# Mutating an antibody Fv against a transposase

Our target is an IS200/IS605 family transposase from Cyanophyceae.

Target sequence: MPEKYRHKTTSVTLINYHFVWIPKRRKKVLVGNVAIKLEELLYEKTKELECEILALEIMEDHVHLFVSCPPTLAPDQIMFRLKGYTSRVLRQEFPHLLRLPSMWTRSYFCGTAGDASSETIKKYIANQKTR

Starting antibody: VH: EVQLQQSGADLVKPGASVKLSCTASGFNVRNLNMHWVKQRPEQGLEWIGRIFALLGLIKYDPKFQGKATITTDTSSNTAYLQLSSLTSEDTAVYYCASHMKILGKRMDYWGQGTSVTVSS VL: DIQMTQSPASLSASVGETVTITCRASGNIGIALAWYQQKQGKSPQLLVYSASNLADGVPSRFSGSGSGTQYSLKINSLQPEDFGSYYCQHSYNSPYTFGGGTKLEIK

Here is the predicted structure of the unmutated complex.
Amino acid sequence: MPEKYRHKTTSVTLINYHFVWIPKRRKKVLVGNVAIKLEELLYEKTKELECEILALEIMEDHVHLFVSCPPTLAPDQIMFRLKGYTSRVLRQEFPHLLRLPSMWTRSYFCGTAGDASSETIKKYIANQKTR
Amino acid sequence: EVQLQQSGADLVKPGASVKLSCTASGFNVRNLNMHWVKQRPEQGLEWIGRIFALLGLIKYDPKFQGKATITTDTSSNTAYLQLSSLTSEDTAVYYCASHMKILGKRMDYWGQGTSVTVSS
Amino acid sequence: DIQMTQSPASLSASVGETVTITCRASGNIGIALAWYQQKQGKSPQLLVYSASNLADGVPSRFSGSGSGTQYSLKINSLQPEDFGSYYCQHSYNSPYTFGGGTKLEIK
Repeated sequence: MPEKYRHKTTSVTLINYHFVWIPKRRKKVLVGNVAIKLEELLYEKTKELECEILALEIMEDHVHLFVSCPPTLAPDQIMFRLKGYTSRVLRQEFPHLLRLPSMWTRSYFCGTAGDASSETIKKYIANQKTR
Repeated sequence: EVQLQQSGADLVKPGASVKLSCTASGFNVRNLNMHWVKQRPEQGLEWIGRIFALLGLIKYDPKFQGKATITTDTSSNTAYLQLSSLTSEDTAVYYCASHMKILGKRMDYWGQGTSVTVSS
Repeated sequence: DIQMTQSPASLSASVGETVTITCRASGNIGIALAWYQQKQGKSPQLLVYSASNLADGVPSRFSGSGSGTQYSLKINSLQPEDFGSYYCQHSYNSPYTFGGGTKLEIK
């Protein structure tokens, strides 16, 4: 069960998502400094969105993100914000990415809490808190 | 926690095929980048390939093209490595492995290995 | 395809000594390099990722360094449990090749 996020006198239940998305045309561009920068940008943007990255895997041809988010953000909004920001900054910093018609495909995969993958990540987090 | 349980040792004849299994627990196999690694007796590690079944992303080292076939079966939460046209060069221990960064720390998961012996 | 050249192939050392194992990549892989330890009859275990980050639970006597094409694993003050085989592997792009390995033996 996600930990309730509390402010003032109300309770906020966070939603765990896992997202998978790919570079346009499945190009193997998420390598080297691009991958390093992408990770930084994802942490930066998810923090701005009041989300917490639970797990992240960047492969040369896809991104797999597990994230805990406020219920006020729909999956489409989360992806629009992450893809938009990372596309802009990565193509600005790495001009060879301008050869792609866009950084990312429009589509993405989304799963929610209750997935066995989510339970494994939740247990790992709980163990870290107890040391 | 992710655990990878591999099938038992096989003794097989040259020219045959073998299909090794790697069953995941604690994680849905379709959401893992599952890698396969070969280790010949008294030798080093060789990367064979990986599969990310959710998106059908499969890659092999060119040295294993035509030799190895990597698949998954989501209903049994199992990844498979099939080796064809076996020769003595295929005698090895085969590992499945996966990894993920969780809360900024890399976590590696390895199966226990499956020994394949090819003898006439 | 990127190849990893690891040296030395074998190394004898005494408990308490400091040793260094090196890997060279045939092309620039940045910091996309991991080090593994493998005890006889066991699966490999991660020691270092992203060239210099220690995996969880790894003693601080281990350290990794390097970027680009040259990488080192240093083990300070060897302990009996450190003897075994060591491998580097890059994760820049497929194929994710391993170095040839270093067998570390007690002198």

Every structure and binding outcome we discuss is a computational estimate, and none has been measured.

## 1. H:Met107 to Glu

We change H:Met107 to Glu in CDR-H3, and the predicted hold on the target tightens. (H: and L: mark the antibody's heavy and light chains, each numbered sequentially; target residues have no prefix.)

Methionine rests against Tyr124 on a target helix. Glutamate keeps that contact and adds a hydrogen bond to the tyrosine, which plausibly explains the gain. H:Asn31 also picks up a hydrogen bond to Ser117. This becomes the running best.

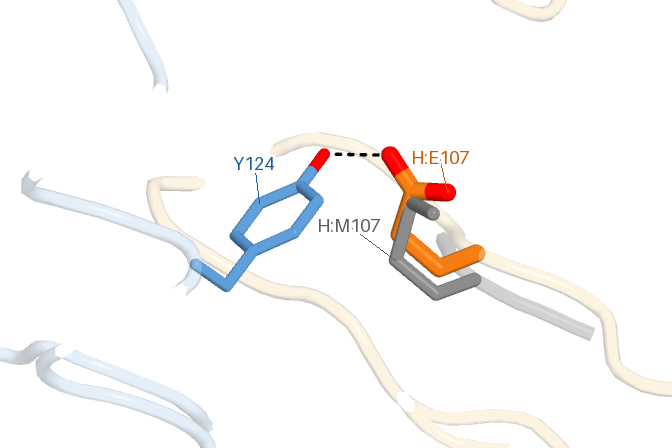
H:Met107 to Glu beside Tyr124, with the old side chain gray, the new one orange and target residues blue. These views use one predicted model apiece and draw its polar contacts as dashes; the discussion ignores those that don't recur across predictions.

## 2. H:Phe52 to Arg, H:Leu54 to Pro

With H:Phe52 to Arg and H:Leu54 to Pro, both in CDR-H2, the modelled interaction is severely undermined. The original pair covers Val20, His62, His64 and Phe109 on the target's strands. The variant cannot be placed reliably, so we can only suspect that a buried charge or a constrained backbone is responsible. We keep neither.

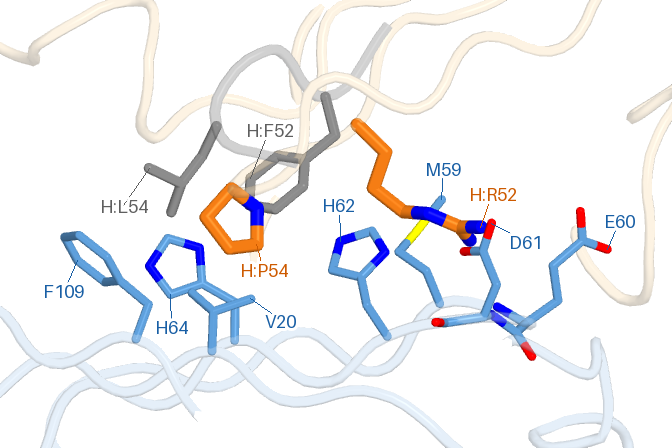
H:Phe52 to Arg and H:Leu54 to Pro, overlaid on the earlier pose near Val20, His62, His64 and Phe109.

## 3. H:Asn31 to Phe, L:Tyr96 to Trp

Swapping H:Asn31 to Phe and L:Tyr96 to Trp is expected to give us a stronger binder. In CDR-H1, phenylalanine gives up the Ser117 hydrogen bond, retains the backbone bond to His64, and extends its packing to His18 and Phe109, while H:Phe52 loses contact with His64. In CDR-L3, tryptophan lies against Met59 as tyrosine did.

Broader aromatic coverage of the strands is a likely explanation, though we cannot separate the mutations. Both join the running best.

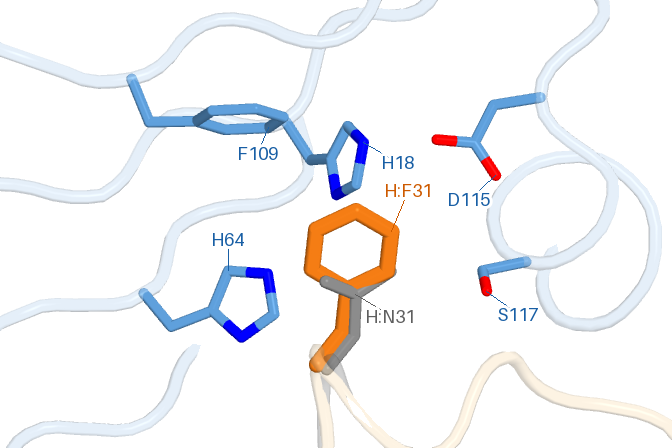
H:Asn31 to Phe among His18, His64, Phe109 and Ser117.

## 4. H:Phe27 to His, H:Ile102 to Lys

The variant carrying H:Phe27 to His and H:Ile102 to Lys is predicted to bind worse. The CDR-H1 phenylalanine nestles against Phe66, Ser117 and Ile121, and the CDR-H3 isoleucine against Tyr124. Their more polar replacements only graze the target. Backbone bonds to Thr120 and Ser117 disappear, as does packing against Ile125, and a new bond from H:Gly104 to Tyr43 apparently cannot compensate. We discard both.

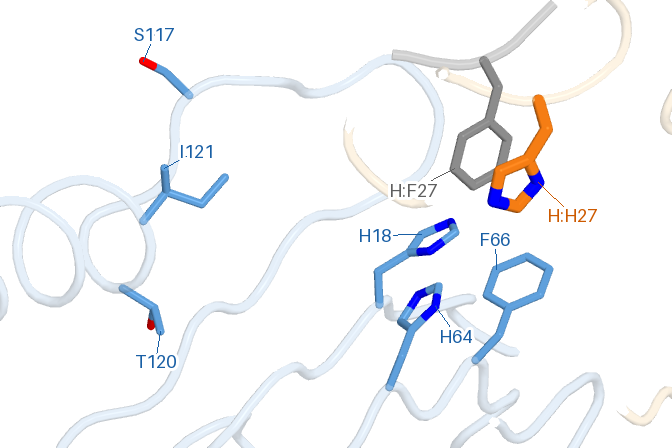
H:Phe27 to His with His18, His64, Phe66, Ser117 and Ile121.

## 5. H:Asn28 to Asp, H:Leu54 to Ala

Now we change H:Asn28 to Asp and H:Leu54 to Ala, and the computed hold is neither tighter nor looser. Aspartate preserves the backbone bond to Ser117. Alanine no longer reaches Val20 or Phe109, but H:Phe31 now meets Val20 and H:Leu55 meets His62, perhaps making up the difference. The running best stands.

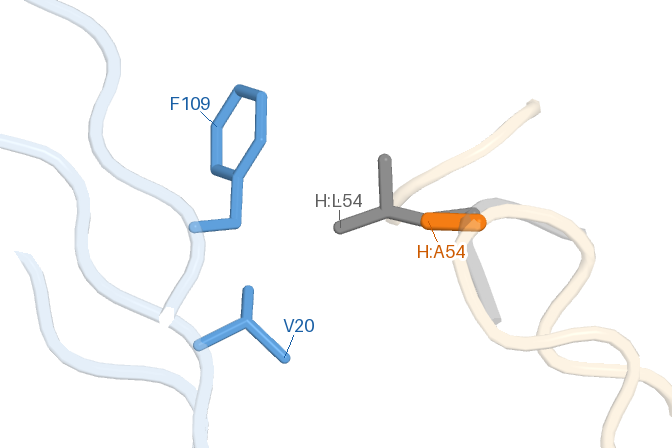
H:Leu54 to Ala beside Val20 and Phe109.

## 6. H:Leu55 to Tyr, H:Glu107 to Leu

With H:Leu55 to Tyr and H:Glu107 to Leu, the predicted interaction is greatly weakened. Tyrosine may be too bulky where H:Leu55 meets Val20, and a leucine side chain cannot hydrogen-bond to Tyr124. Without a trustworthy structure, these remain guesses. Neither mutation goes forward.

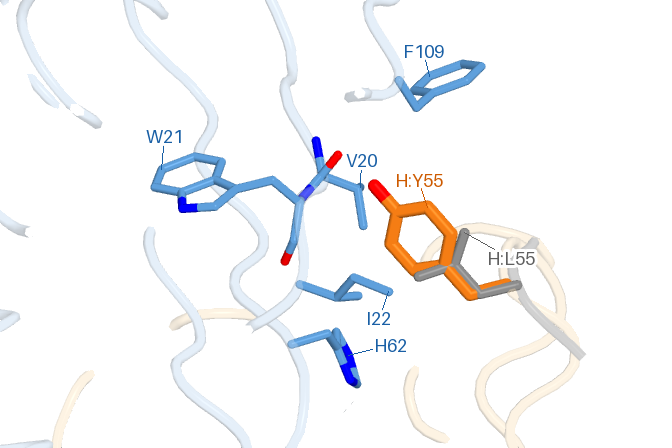
H:Leu55 to Tyr, overlaid on the earlier pose near Val20, Ile22 and His62.

## 7. H:Asn33 to Gly

Swapping H:Asn33 to Gly is expected to leave a far weaker binder. This CDR-H1 asparagine hydrogen-bonds to Glu57 and His62 and leans against Met59. Glycine offers none of that, and the salt bridge from H:Arg50 to Asp61 goes too. Since nothing else is mutated, we can infer that the asparagine anchors this polar patch, and we keep it.

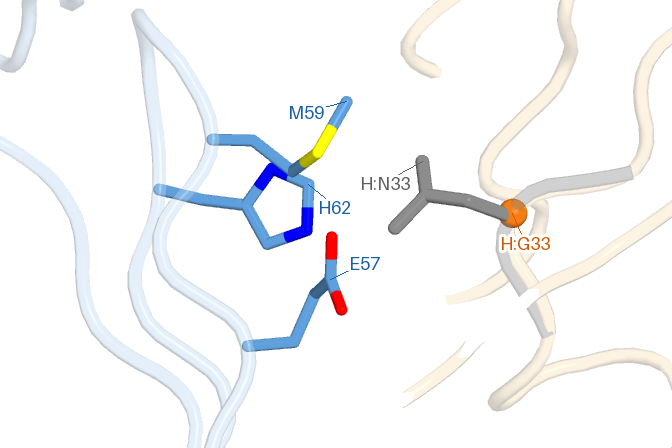
H:Asn33 to Gly with Glu57, Met59 and His62.

## 8. H:Phe27 to Tyr

The H:Phe27 to Tyr variant is modelled to bind about as well as the running best. The ring still meets Ser117 and Ile121, although the Phe66 contact and H:Phe31's backbone bond to His64 are lost. A six-membered aromatic ring seems sufficient, with or without a hydroxyl. We stay with phenylalanine.

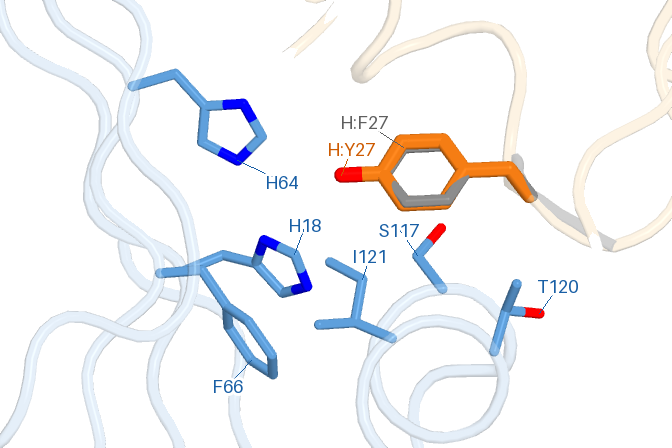
H:Phe27 to Tyr near Phe66, Ser117 and Ile121.

## 9. H:Asn28 to Ala, L:Asn93 to Ser

We change H:Asn28 to Ala and L:Asn93 to Ser, and the predicted hold stays about the same. The bond to Ser117 runs through the backbone, so alanine makes it too. In CDR-L3, serine merely brushes Val31 and Glu60, just like asparagine. Neither side chain appears to matter much, and the running best is unchanged.

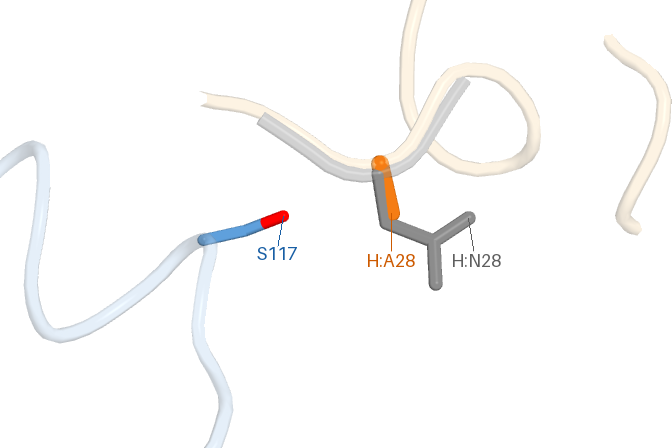
H:Asn28 to Ala beside Ser117.

## 10. H:Leu103 to Val, H:Glu107 to Trp

Through H:Leu103 to Val and H:Glu107 to Trp, the computed interaction is badly undermined. The leucine pairs its backbone with the target's Leu54 and rests its side chain on Ile125; valine only skims Lys47. Tryptophan loses Tyr124 and finds no lasting partner. CDR-H3 seems dislodged, whether by valine's branching, tryptophan's bulk or both. We drop the pair.

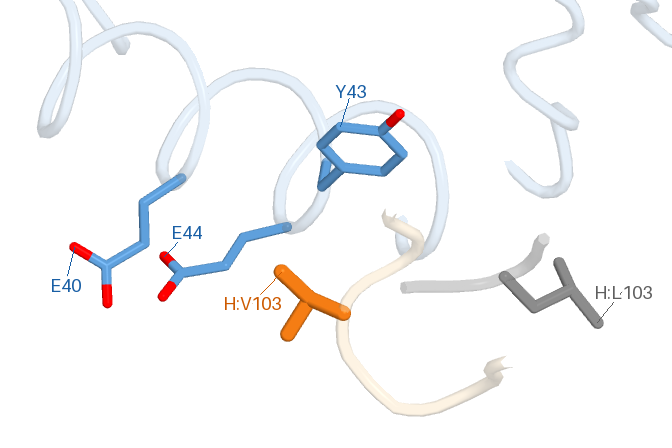
H:Leu103 to Val near Glu40, Tyr43 and Glu44, with the old binder overlaid on the new pose.

## 11. H:Gly26 to Ser, L:Ser94 to Ile

Swapping H:Gly26 to Ser and L:Ser94 to Ile is predicted to leave a weaker binder. The heavy-chain backbone bond to Thr120 survives. Isoleucine keeps the backbone bond to Glu60, in a target loop, but replaces serine's side-chain hydrogen bond with packing, and H:Arg50 loses its salt bridge to Glu60. That carboxylate may be poorly served by a greasy neighbour. We keep neither.

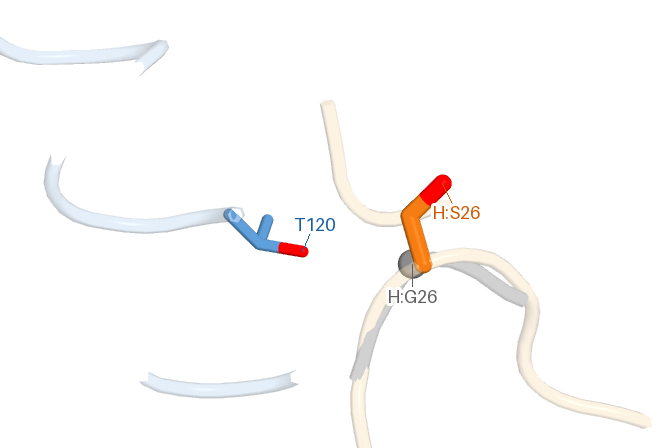
H:Gly26 to Ser beside Thr120.

## 12. H:Leu57 to Trp, H:Ile102 to Pro

The variant with H:Leu57 to Trp and H:Ile102 to Pro is expected to bind much worse. The original residues touch His62 and Tyr124 respectively, and no dependable arrangement emerges for their replacements. Tryptophan might crowd His62, or proline might distort the CDR-H3 backbone where it pairs with a target strand. The running best stands.

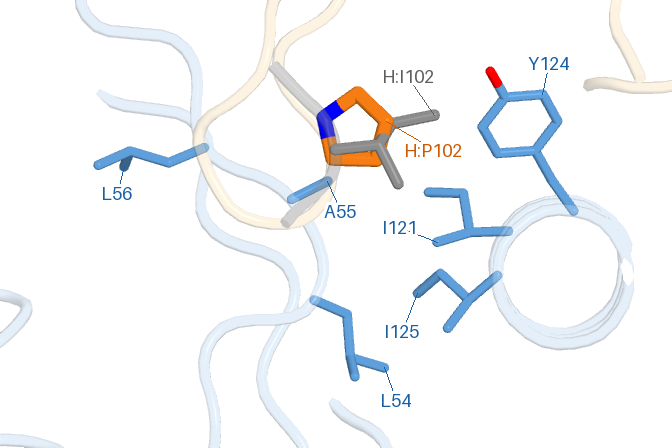
H:Ile102 to Pro, overlaid on the earlier pose near the target's Leu54, Leu56 and Tyr124.

## 13. L:Ser94 to Arg

We change L:Ser94 to Arg, and the modelled hold loosens. Arginine does form a salt bridge with Glu60, but sacrifices serine's backbone and side-chain hydrogen bonds. L:Ile31 also loses Ile36, and L:Tyr92 loses Val31. Even with a like-charge contact between H:Lys59 and Lys28 relieved, fit seems to matter more than charge here. Serine stays.

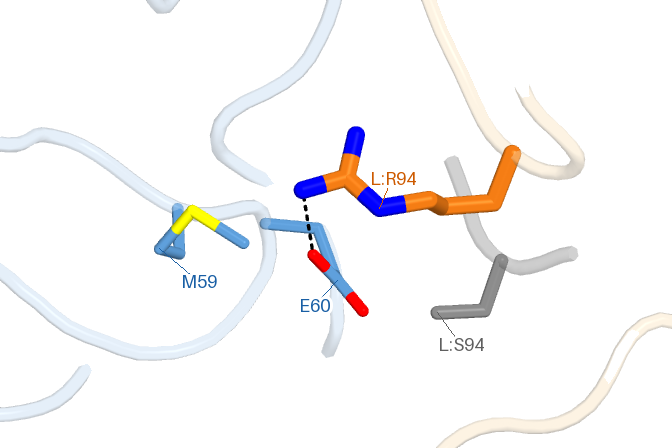
L:Ser94 to Arg with Met59 and Glu60.

## 14. H:Phe27 to Glu, L:Tyr92 to Lys

With H:Phe27 to Glu and L:Tyr92 to Lys, the predicted interaction is weakened. Glutamate leaves Phe66, Ser117 and Ile121, hardly reaching even His18, and H:Asn28's backbone bond breaks. Lysine keeps Val31 but loses Gly32, while H:Leu103 gains packing against the target's Leu54. Charge probably suits the Phe66 patch poorly, though either mutation could contribute. We adopt neither.

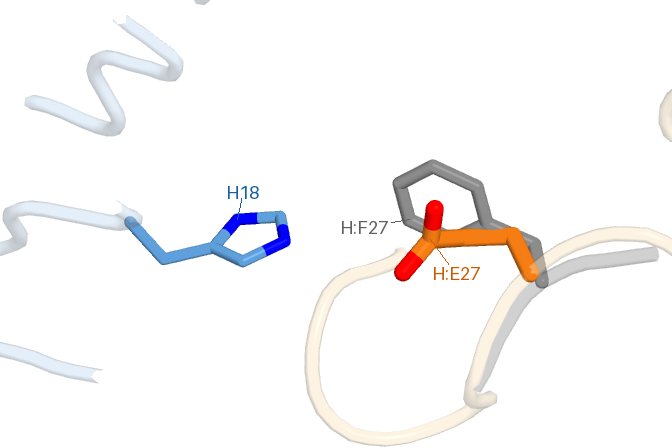
H:Phe27 to Glu near His18, with the old binder overlaid on the new pose.

## What this target wants

Our best design comes from variant 3 and combines H:Met107 to Glu, H:Asn31 to Phe and L:Tyr96 to Trp. It is predicted to bind far better than the start, with a confidently modelled interface.

Final antibody: VH: EVQLQQSGADLVKPGASVKLSCTASGFNVRFLNMHWVKQRPEQGLEWIGRIFALLGLIKYDPKFQGKATITTDTSSNTAYLQLSSLTSEDTAVYYCASHMKILGKREDYWGQGTSVTVSS VL: DIQMTQSPASLSASVGETVTITCRASGNIGIALAWYQQKQGKSPQLLVYSASNLADGVPSRFSGSGSGTQYSLKINSLQPEDFGSYYCQHSYNSPWTFGGGTKLEIK

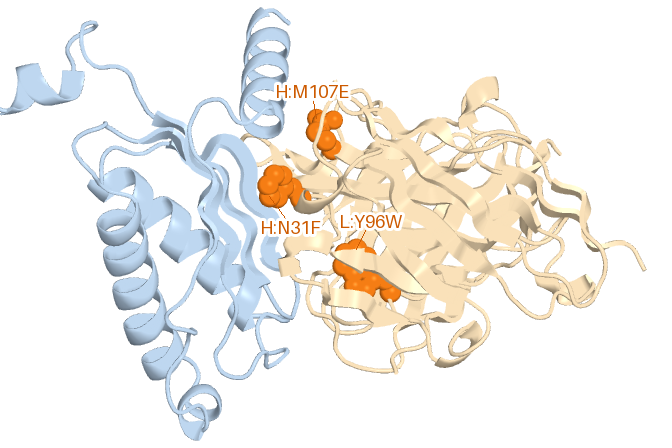
The final complex, with the target pale blue, the binder pale orange and the mutated side chains as orange spheres.

The predictions favor well-fitted hydrogen-bonding side chains: H:Asn33 at Glu57 and His62, H:Glu107 at Tyr124, and L:Ser94 at Glu60. Single mutations support each of these. They also favor Phe or Tyr at H:27 against Ile121 and, tested only together, H:Phe31 over the strands and L:Trp96 on Met59. Paired mutations suggest keeping H:Phe52, H:Leu55, H:Leu57, H:Ile102 and H:Leu103 hydrophobic and close to their present shapes. H:28 and L:93 appear forgiving, and H:54 accepts alanine.

The predictions disfavor stripping away the H:Asn33 side chain or trading the hydrogen bonds of L:Ser94 for a bulky salt bridge. More tentatively, they warn against proline in the contacting loops and charge in place of the hydrophobic side chains at H:27, H:52 and H:102.